How does a binder grip a patch that mixes an acid, a base, an aromatic ring, small aliphatic side chains and exposed backbone? Polar groups need partners to replace the water they lose, while nonpolar ones need a close fit. That is the problem posed by this HesB family protein from Coxiellaceae, and the binder is a nanobody.

Target sequence: MTQAETIIEFTKAAYTHIQSLIKKRTEHSFFRLSIKKTGCSGYMYQPEIVENPKENDVLMKTAIGLSVAIDPKCLHMIKGTVVDYVKKDLGQYQLHFNNPNAIGACGCGESFHLKEE

Starting nanobody, numbered sequentially rather than by an antibody scheme: QVQLVESGGGLVQAGGSLRLSCAASRRISDFVYMAWFRQAPGKEREFVAKILLDDDSTTYGDSVKGRFTISRDKGKNTVYLQMDSLKPEDTAVYYCAASGTYRDSNEASAFHYWGQGTQVTVSS

Predicted starting complex, target first:
Amino acid sequence: MTQAETIIEFTKAAYTHIQSLIKKRTEHSFFRLSIKKTGCSGYMYQPEIVENPKENDVLMKTAIGLSVAIDPKCLHMIKGTVVDYVKKDLGQYQLHFNNPNAIGACGCGESFHLKEE
Amino acid sequence: QVQLVESGGGLVQAGGSLRLSCAASRRISDFVYMAWFRQAPGKEREFVAKILLDDDSTTYGDSVKGRFTISRDKGKNTVYLQMDSLKPEDTAVYYCAASGTYRDSNEASAFHYWGQGTQVTVSS
């Protein structure tokens, strides 16, 4: 395992929440992150818990052992993202993706647009 | 707002010891790592040591391993750097740093909060 490339980071709140979801599955499960095109020009984060990553997923582990799989197709779009777990406007808690490459709202099931460069 | 305040720096003879302290201004429940870095004039900040607050596991830079010890008080928001067998090349401003994420890195860019530094001078 190398330290040369950190793709995404997790706050303590996000880690705690994700681990609680993994405990409901199997302890070998991965937190997988991908994106999906929505509508005309938006993207949606697709966080999920999977038992097996896909063949070409980029794998990483956090300092305290959270296994992470990232869809290689979205690496450049999400690099530098901090994953948090926050209370939203209506009081519900959900994952929040603080993405330096994005314009607009971020979060599980919400759309975002990429910054033009 | 988080503030980190270093103390314990000063002048010491080579072969001597110093203990640095870093106090956080508020409870650090959101911190993941705390660390010490140092910087001599005209050089980049150098990683010295870090501690993962979840389990107190520690990492040291090669130049200080075996001579310096990072530790913390449980129940307090204070981290220490015990520096033994000091050498003139240990002369630098020492900075306390903290991170709120589980990025396992010794790079200064992985740390989000910084103190103002405390001077350590080791004379021959």

Every structure and outcome here is a model's prediction, and no binding was measured.

The site includes the target's helical K12 and Y15 and its loop residues T6, E9, F10, T11, A63 and I64. The nanobody's CDR3 supplies most starting contacts, including a salt bridge from R103 to target E9.

What happens with Y33W in CDR1 and G100I in CDR3? The tyrosine grazes target A63, and the glycine skims target F10, T11 and K12. Predicted affinity is higher, and both mutations are kept. W33 now rests against A63 while I100 stays peripheral. The larger ring may cover that methyl group better, though either mutation could be responsible.

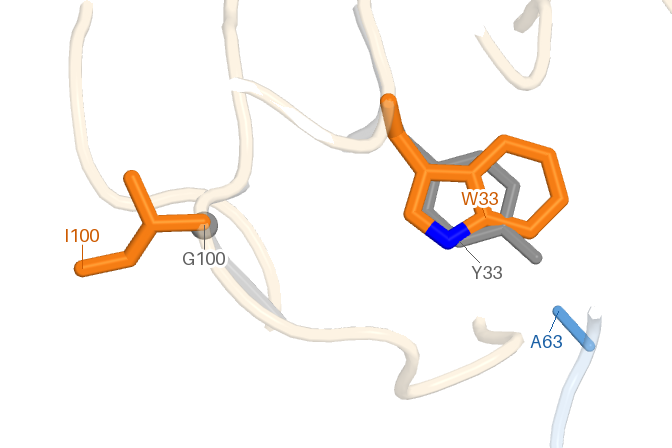
G100I and Y33W near target A63, with old side chains gray, new ones orange and target residues blue. Only one of the repeated predictions is pictured each time, with dashes for its possible hydrogen bonds; some don't hold up in repeat predictions, and the text doesn't count them.

How about L52Y in CDR2 with I100Q? L52 now leans on target A63, and I100 skims target F10 through K12. This candidate is a far poorer predicted binder than the best design so far, and the model cannot place it reliably. Both mutations add polar groups to aliphatic positions, which may be costly.

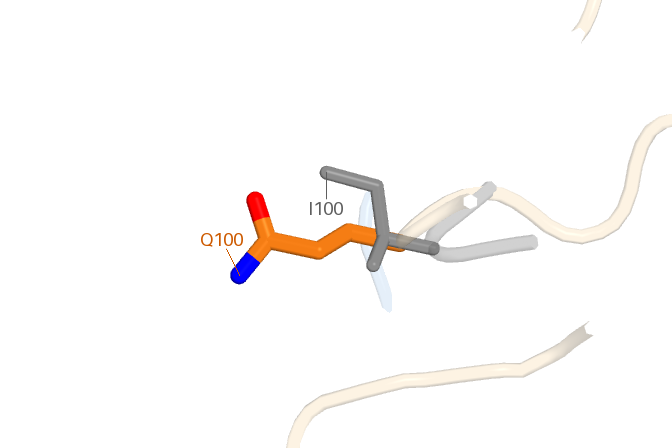
I100Q, with no target residue close enough to draw.

What do Y102L and S105H do to CDR3? Y102 lies against target T11, K12, Y15 and I64 and makes a backbone-to-backbone hydrogen bond with target F10; S105 brushes target Q3. The pair is expected to hurt badly. No dependable pose emerges, so a poorly fitting leucine cannot be told apart from an intrusive histidine.

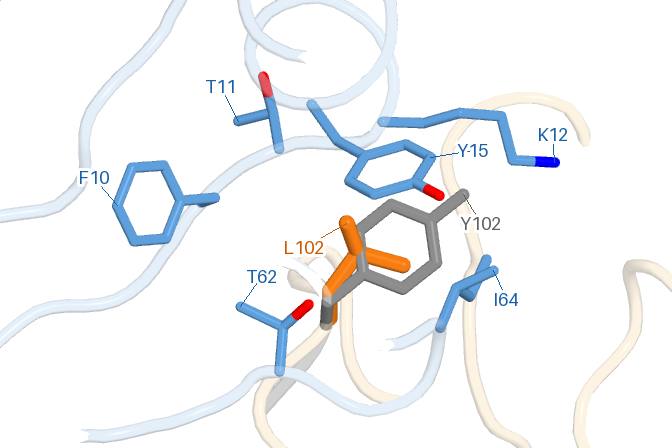
Y102L amid target F10, T11, K12, Y15 and I64.

And D104V alone, at a CDR3 aspartate that sits against target A63? Predicted affinity is lower. Valine still touches A63, so the contacts do not explain the drop. Aspartate may help shape the loop.

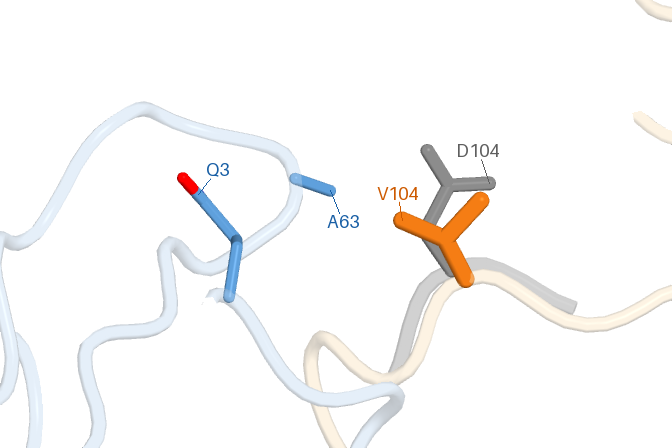
D104V beside target Q3 and A63.

What if Y102K replaces the ring spanning target T11, K12, Y15 and I64, while D104T replaces the acid beside target A63? By the model, this candidate is much less likely to bind, and its placement is uncertain. A new positive charge near target K12 could be unwelcome, as could losing the aspartate.

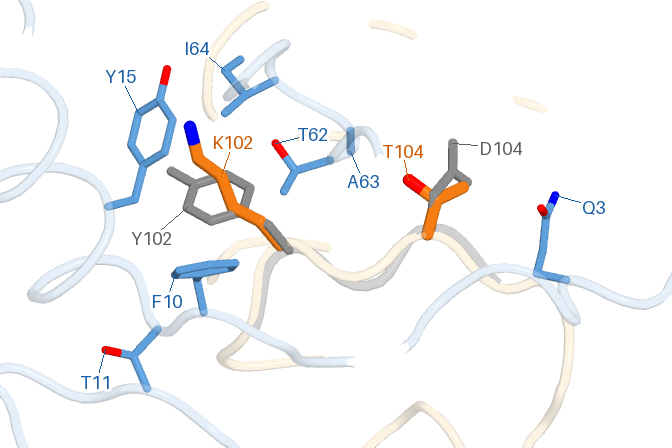
Y102K and D104T overlaid on the earlier pose, near target F10, Y15, A63 and I64.

How do T101Y and N106I fare in CDR3? T101 hydrogen-bonds to target E9 and nestles against E9 and F10, whereas N106 only grazes target Q3. Predicted affinity is far lower, with no reliable pose. Tyrosine retains a hydroxyl but holds it much farther out, plausibly breaking that bond; the isoleucine's share is unknown.

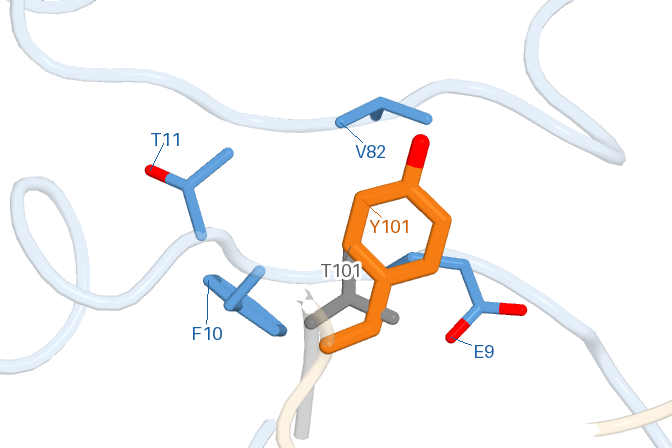
T101Y near target E9, F10, T11 and V82.

What about Y102V with E107Y? Y102 touches the target from F10 to K12 and at Y15 and I64, while E107, also in CDR3, has no lasting contact. The result is a much poorer predicted binder that the model cannot position with confidence. Branched valine might strain the backbone facing F10, or the new tyrosine might disturb the loop.

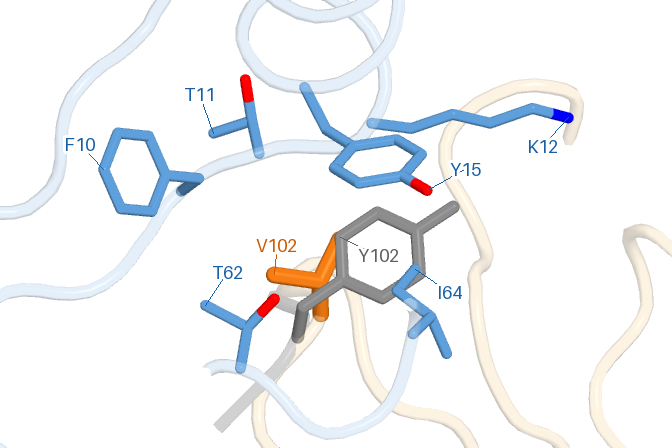
Y102V among target F10, T11, K12, Y15 and I64.

What follows from S29G in CDR1 and D54P in CDR2? S29 has a backbone hydrogen bond to target K12, and D54 rests on target I64. Together they are expected to hurt. Glycine keeps the K12 bond and nanobody Y102 gains a backbone bond with target A63, but proline nearly loses touch with I64. That lost packing, or altered loop flexibility, may outweigh the gain.

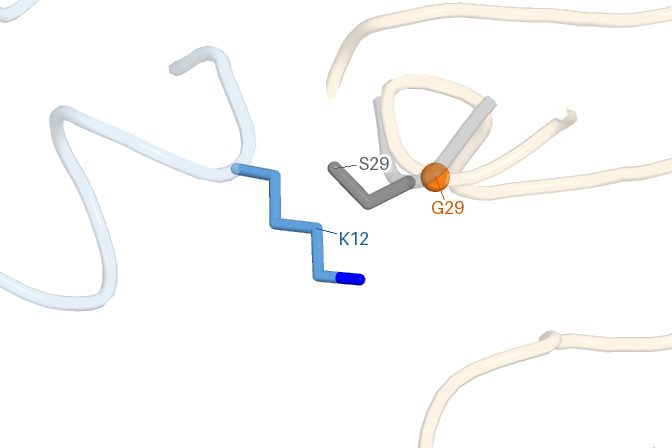
S29G beside target K12.

How does L52Y, at the leucine on target A63, combine with Y102F, at the ring on target T11, K12, Y15 and I64? Predicted affinity is much lower, and no trustworthy pose appears. Phenylalanine removes only a hydroxyl, so suspicion falls on L52Y, which also featured in an earlier large drop.

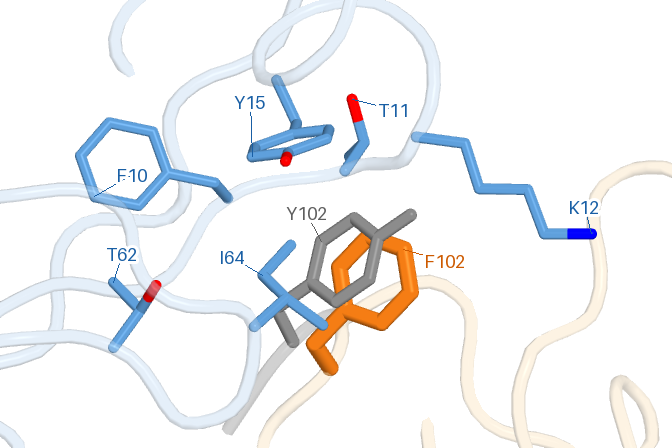
Y102F near target F10, T11, K12, Y15 and I64.

What comes of D30R in CDR1 with I100L? D30 brushes target K12, and I100 lightly touches target F10 through K12. This candidate is a better predicted binder and becomes the best design so far. R30 has no steady contact and L100 remains marginal, so the contacts offer no explanation. Overall charge or loop shape may matter.

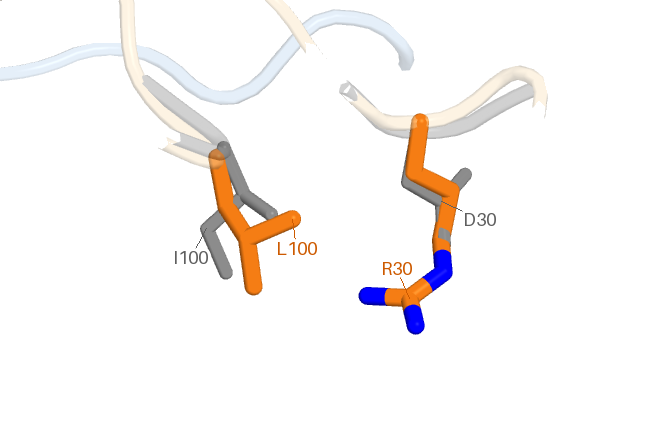
I100L and D30R, with no target residue close enough to draw.

And Y102S alone, replacing the ring that covers target T11, K12, Y15 and I64? Predicted affinity is higher, and the mutation is carried forward. Serine keeps the backbone pairing with target F10, packs against that residue and adds another hydrogen bond to its backbone.

Elsewhere, nanobody S29 and F31 lose their bonds to target K12, and V32 shifts from K12 to Y15. Nanobody D54 now hydrogen-bonds to Y15, and L52 reaches I64. Removing the ring apparently lets CDR1 and CDR2 take over surface it had covered.

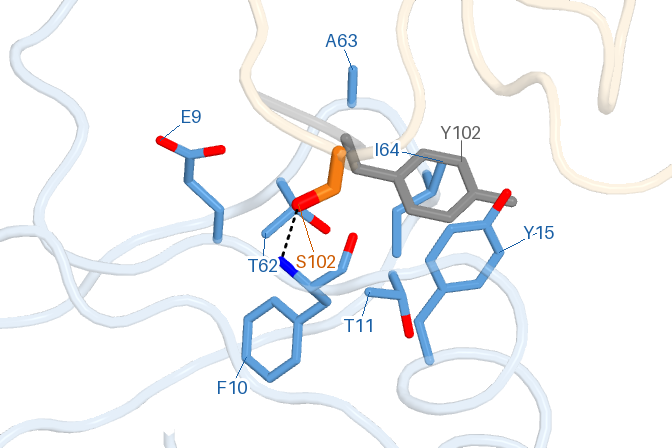
Y102S near target E9, F10, T11, Y15 and I64.

What of T101V and D104N, two swaps that preserve shape? T101 hydrogen-bonds to target E9, and D104 adjoins target A63. By the model, the candidate is far less likely to bind than the best design so far, and its pose is unresolved. One mutation removes a hydroxyl and the other a charge, suggesting that shape alone is insufficient at one or both positions.

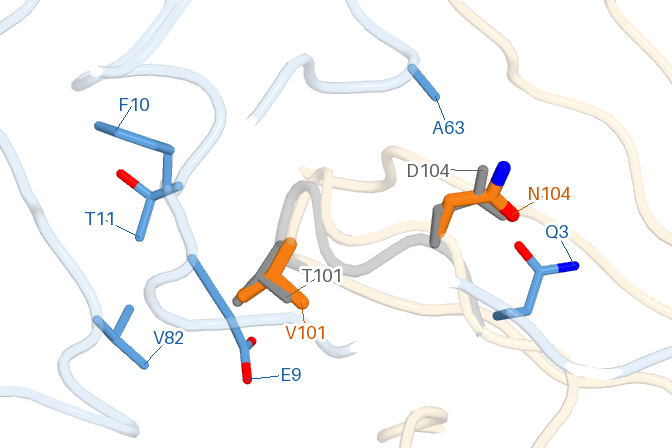
T101V and D104N overlaid on the earlier pose, near target E9, F10 and A63.

How does S29N pair with L52Y? S29 now just grazes target K12, while L52 contacts target A63 and I64. The mutations are expected to hurt severely, and the model finds no convincing arrangement. Three different pairings with L52Y have now gone this way, implicating tyrosine's bulk or hydroxyl, although it is never tried alone.

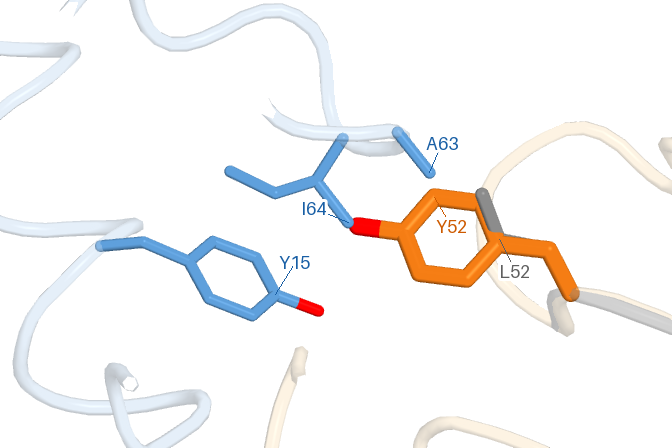
L52Y overlaid on the earlier pose, near target Y15, A63 and I64.

What happens with T59A in CDR2 and D104E? T59 has no steady target contact, and D104 lies against target A63. Predicted affinity is far lower, without a reliable pose. Glutamate preserves the charge, so aspartate's shorter reach may matter, unless T59 has a structural role.

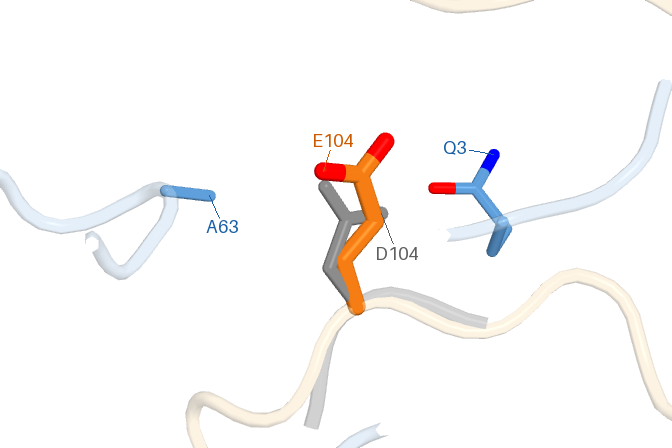
D104E overlaid on the earlier pose, beside target Q3 and A63.

How about L100W with S102Y? L100 skims target F10 through K12, and S102 makes two hydrogen bonds with the F10 backbone. This is a much poorer predicted binder. Tyrosine regains its old contacts and CDR1 returns to target K12, but serine's extra bond disappears, and nanobody V32 and D54 let go of target Y15. Undoing that arrangement probably explains part of the drop; W100 remains peripheral, but its bulk may contribute.

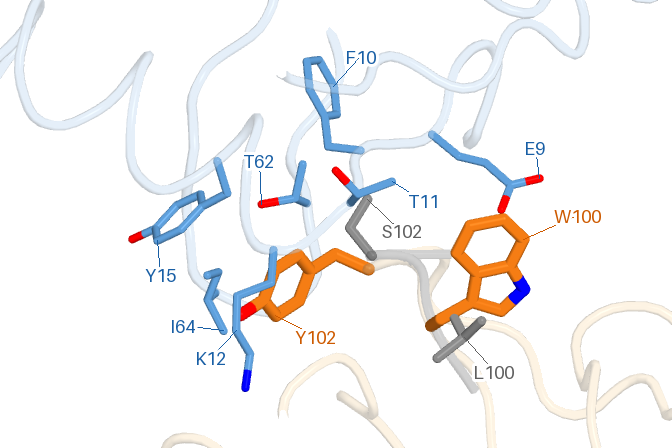
S102Y and L100W near target F10, T11, K12, Y15 and I64.

What do F31M in CDR1 and L52F bring? F31 brushes target K12, and L52 bridges target A63 and I64. Predicted affinity is much lower. The nanobody shifts position, with F52 retaining I64 but losing A63, while M31 stays marginal. This suggests that a ring fits poorly at 52 even without a hydroxyl, though F31M may share responsibility.

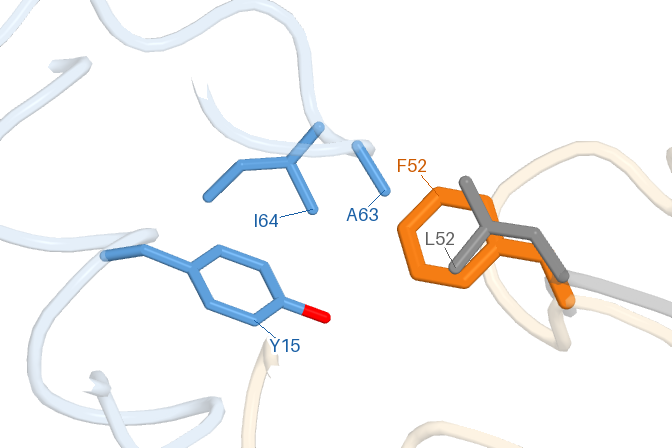
L52F near target Y15, A63 and I64.

The best design overall carries D30R, Y33W, G100L and Y102S. It is a far better predicted binder than the starting nanobody, although confidence in its interface is only moderate.

Final sequence: QVQLVESGGGLVQAGGSLRLSCAASRRISRFVWMAWFRQAPGKEREFVAKILLDDDSTTYGDSVKGRFTISRDKGKNTVYLQMDSLKPEDTAVYYCAASLTSRDSNEASAFHYWGQGTQVTVSS

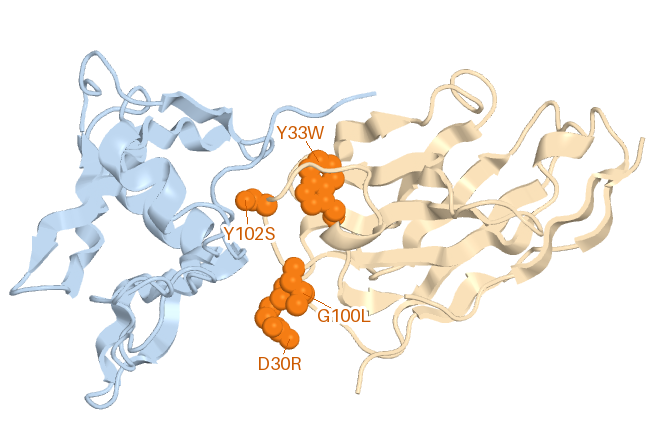
The final complex, with the target pale blue, the nanobody pale orange and side chains that differ from the start as orange spheres.

For this target, the predictions favor a CDR3 that meets the exposed loop with small polar groups: threonine at 101 bonding to target E9, and serine at 102 bonding to the backbone of target F10. Nanobody R103 lies along target T6 and E9, though no alternative is tried. Around this core, nanobody V32 and D54 hold target Y15 through packing and a hydrogen bond, tryptophan at 33 covers target A63, and leucine at 52 spans A63 and I64. Aspartate is favored at 104, also beside A63.

The predictions discourage aromatic rings at 52, replacing T101 or D104, and tyrosine in place of serine at 102. Only Y102S and D104V are tested singly, so the other preferences are more tentative.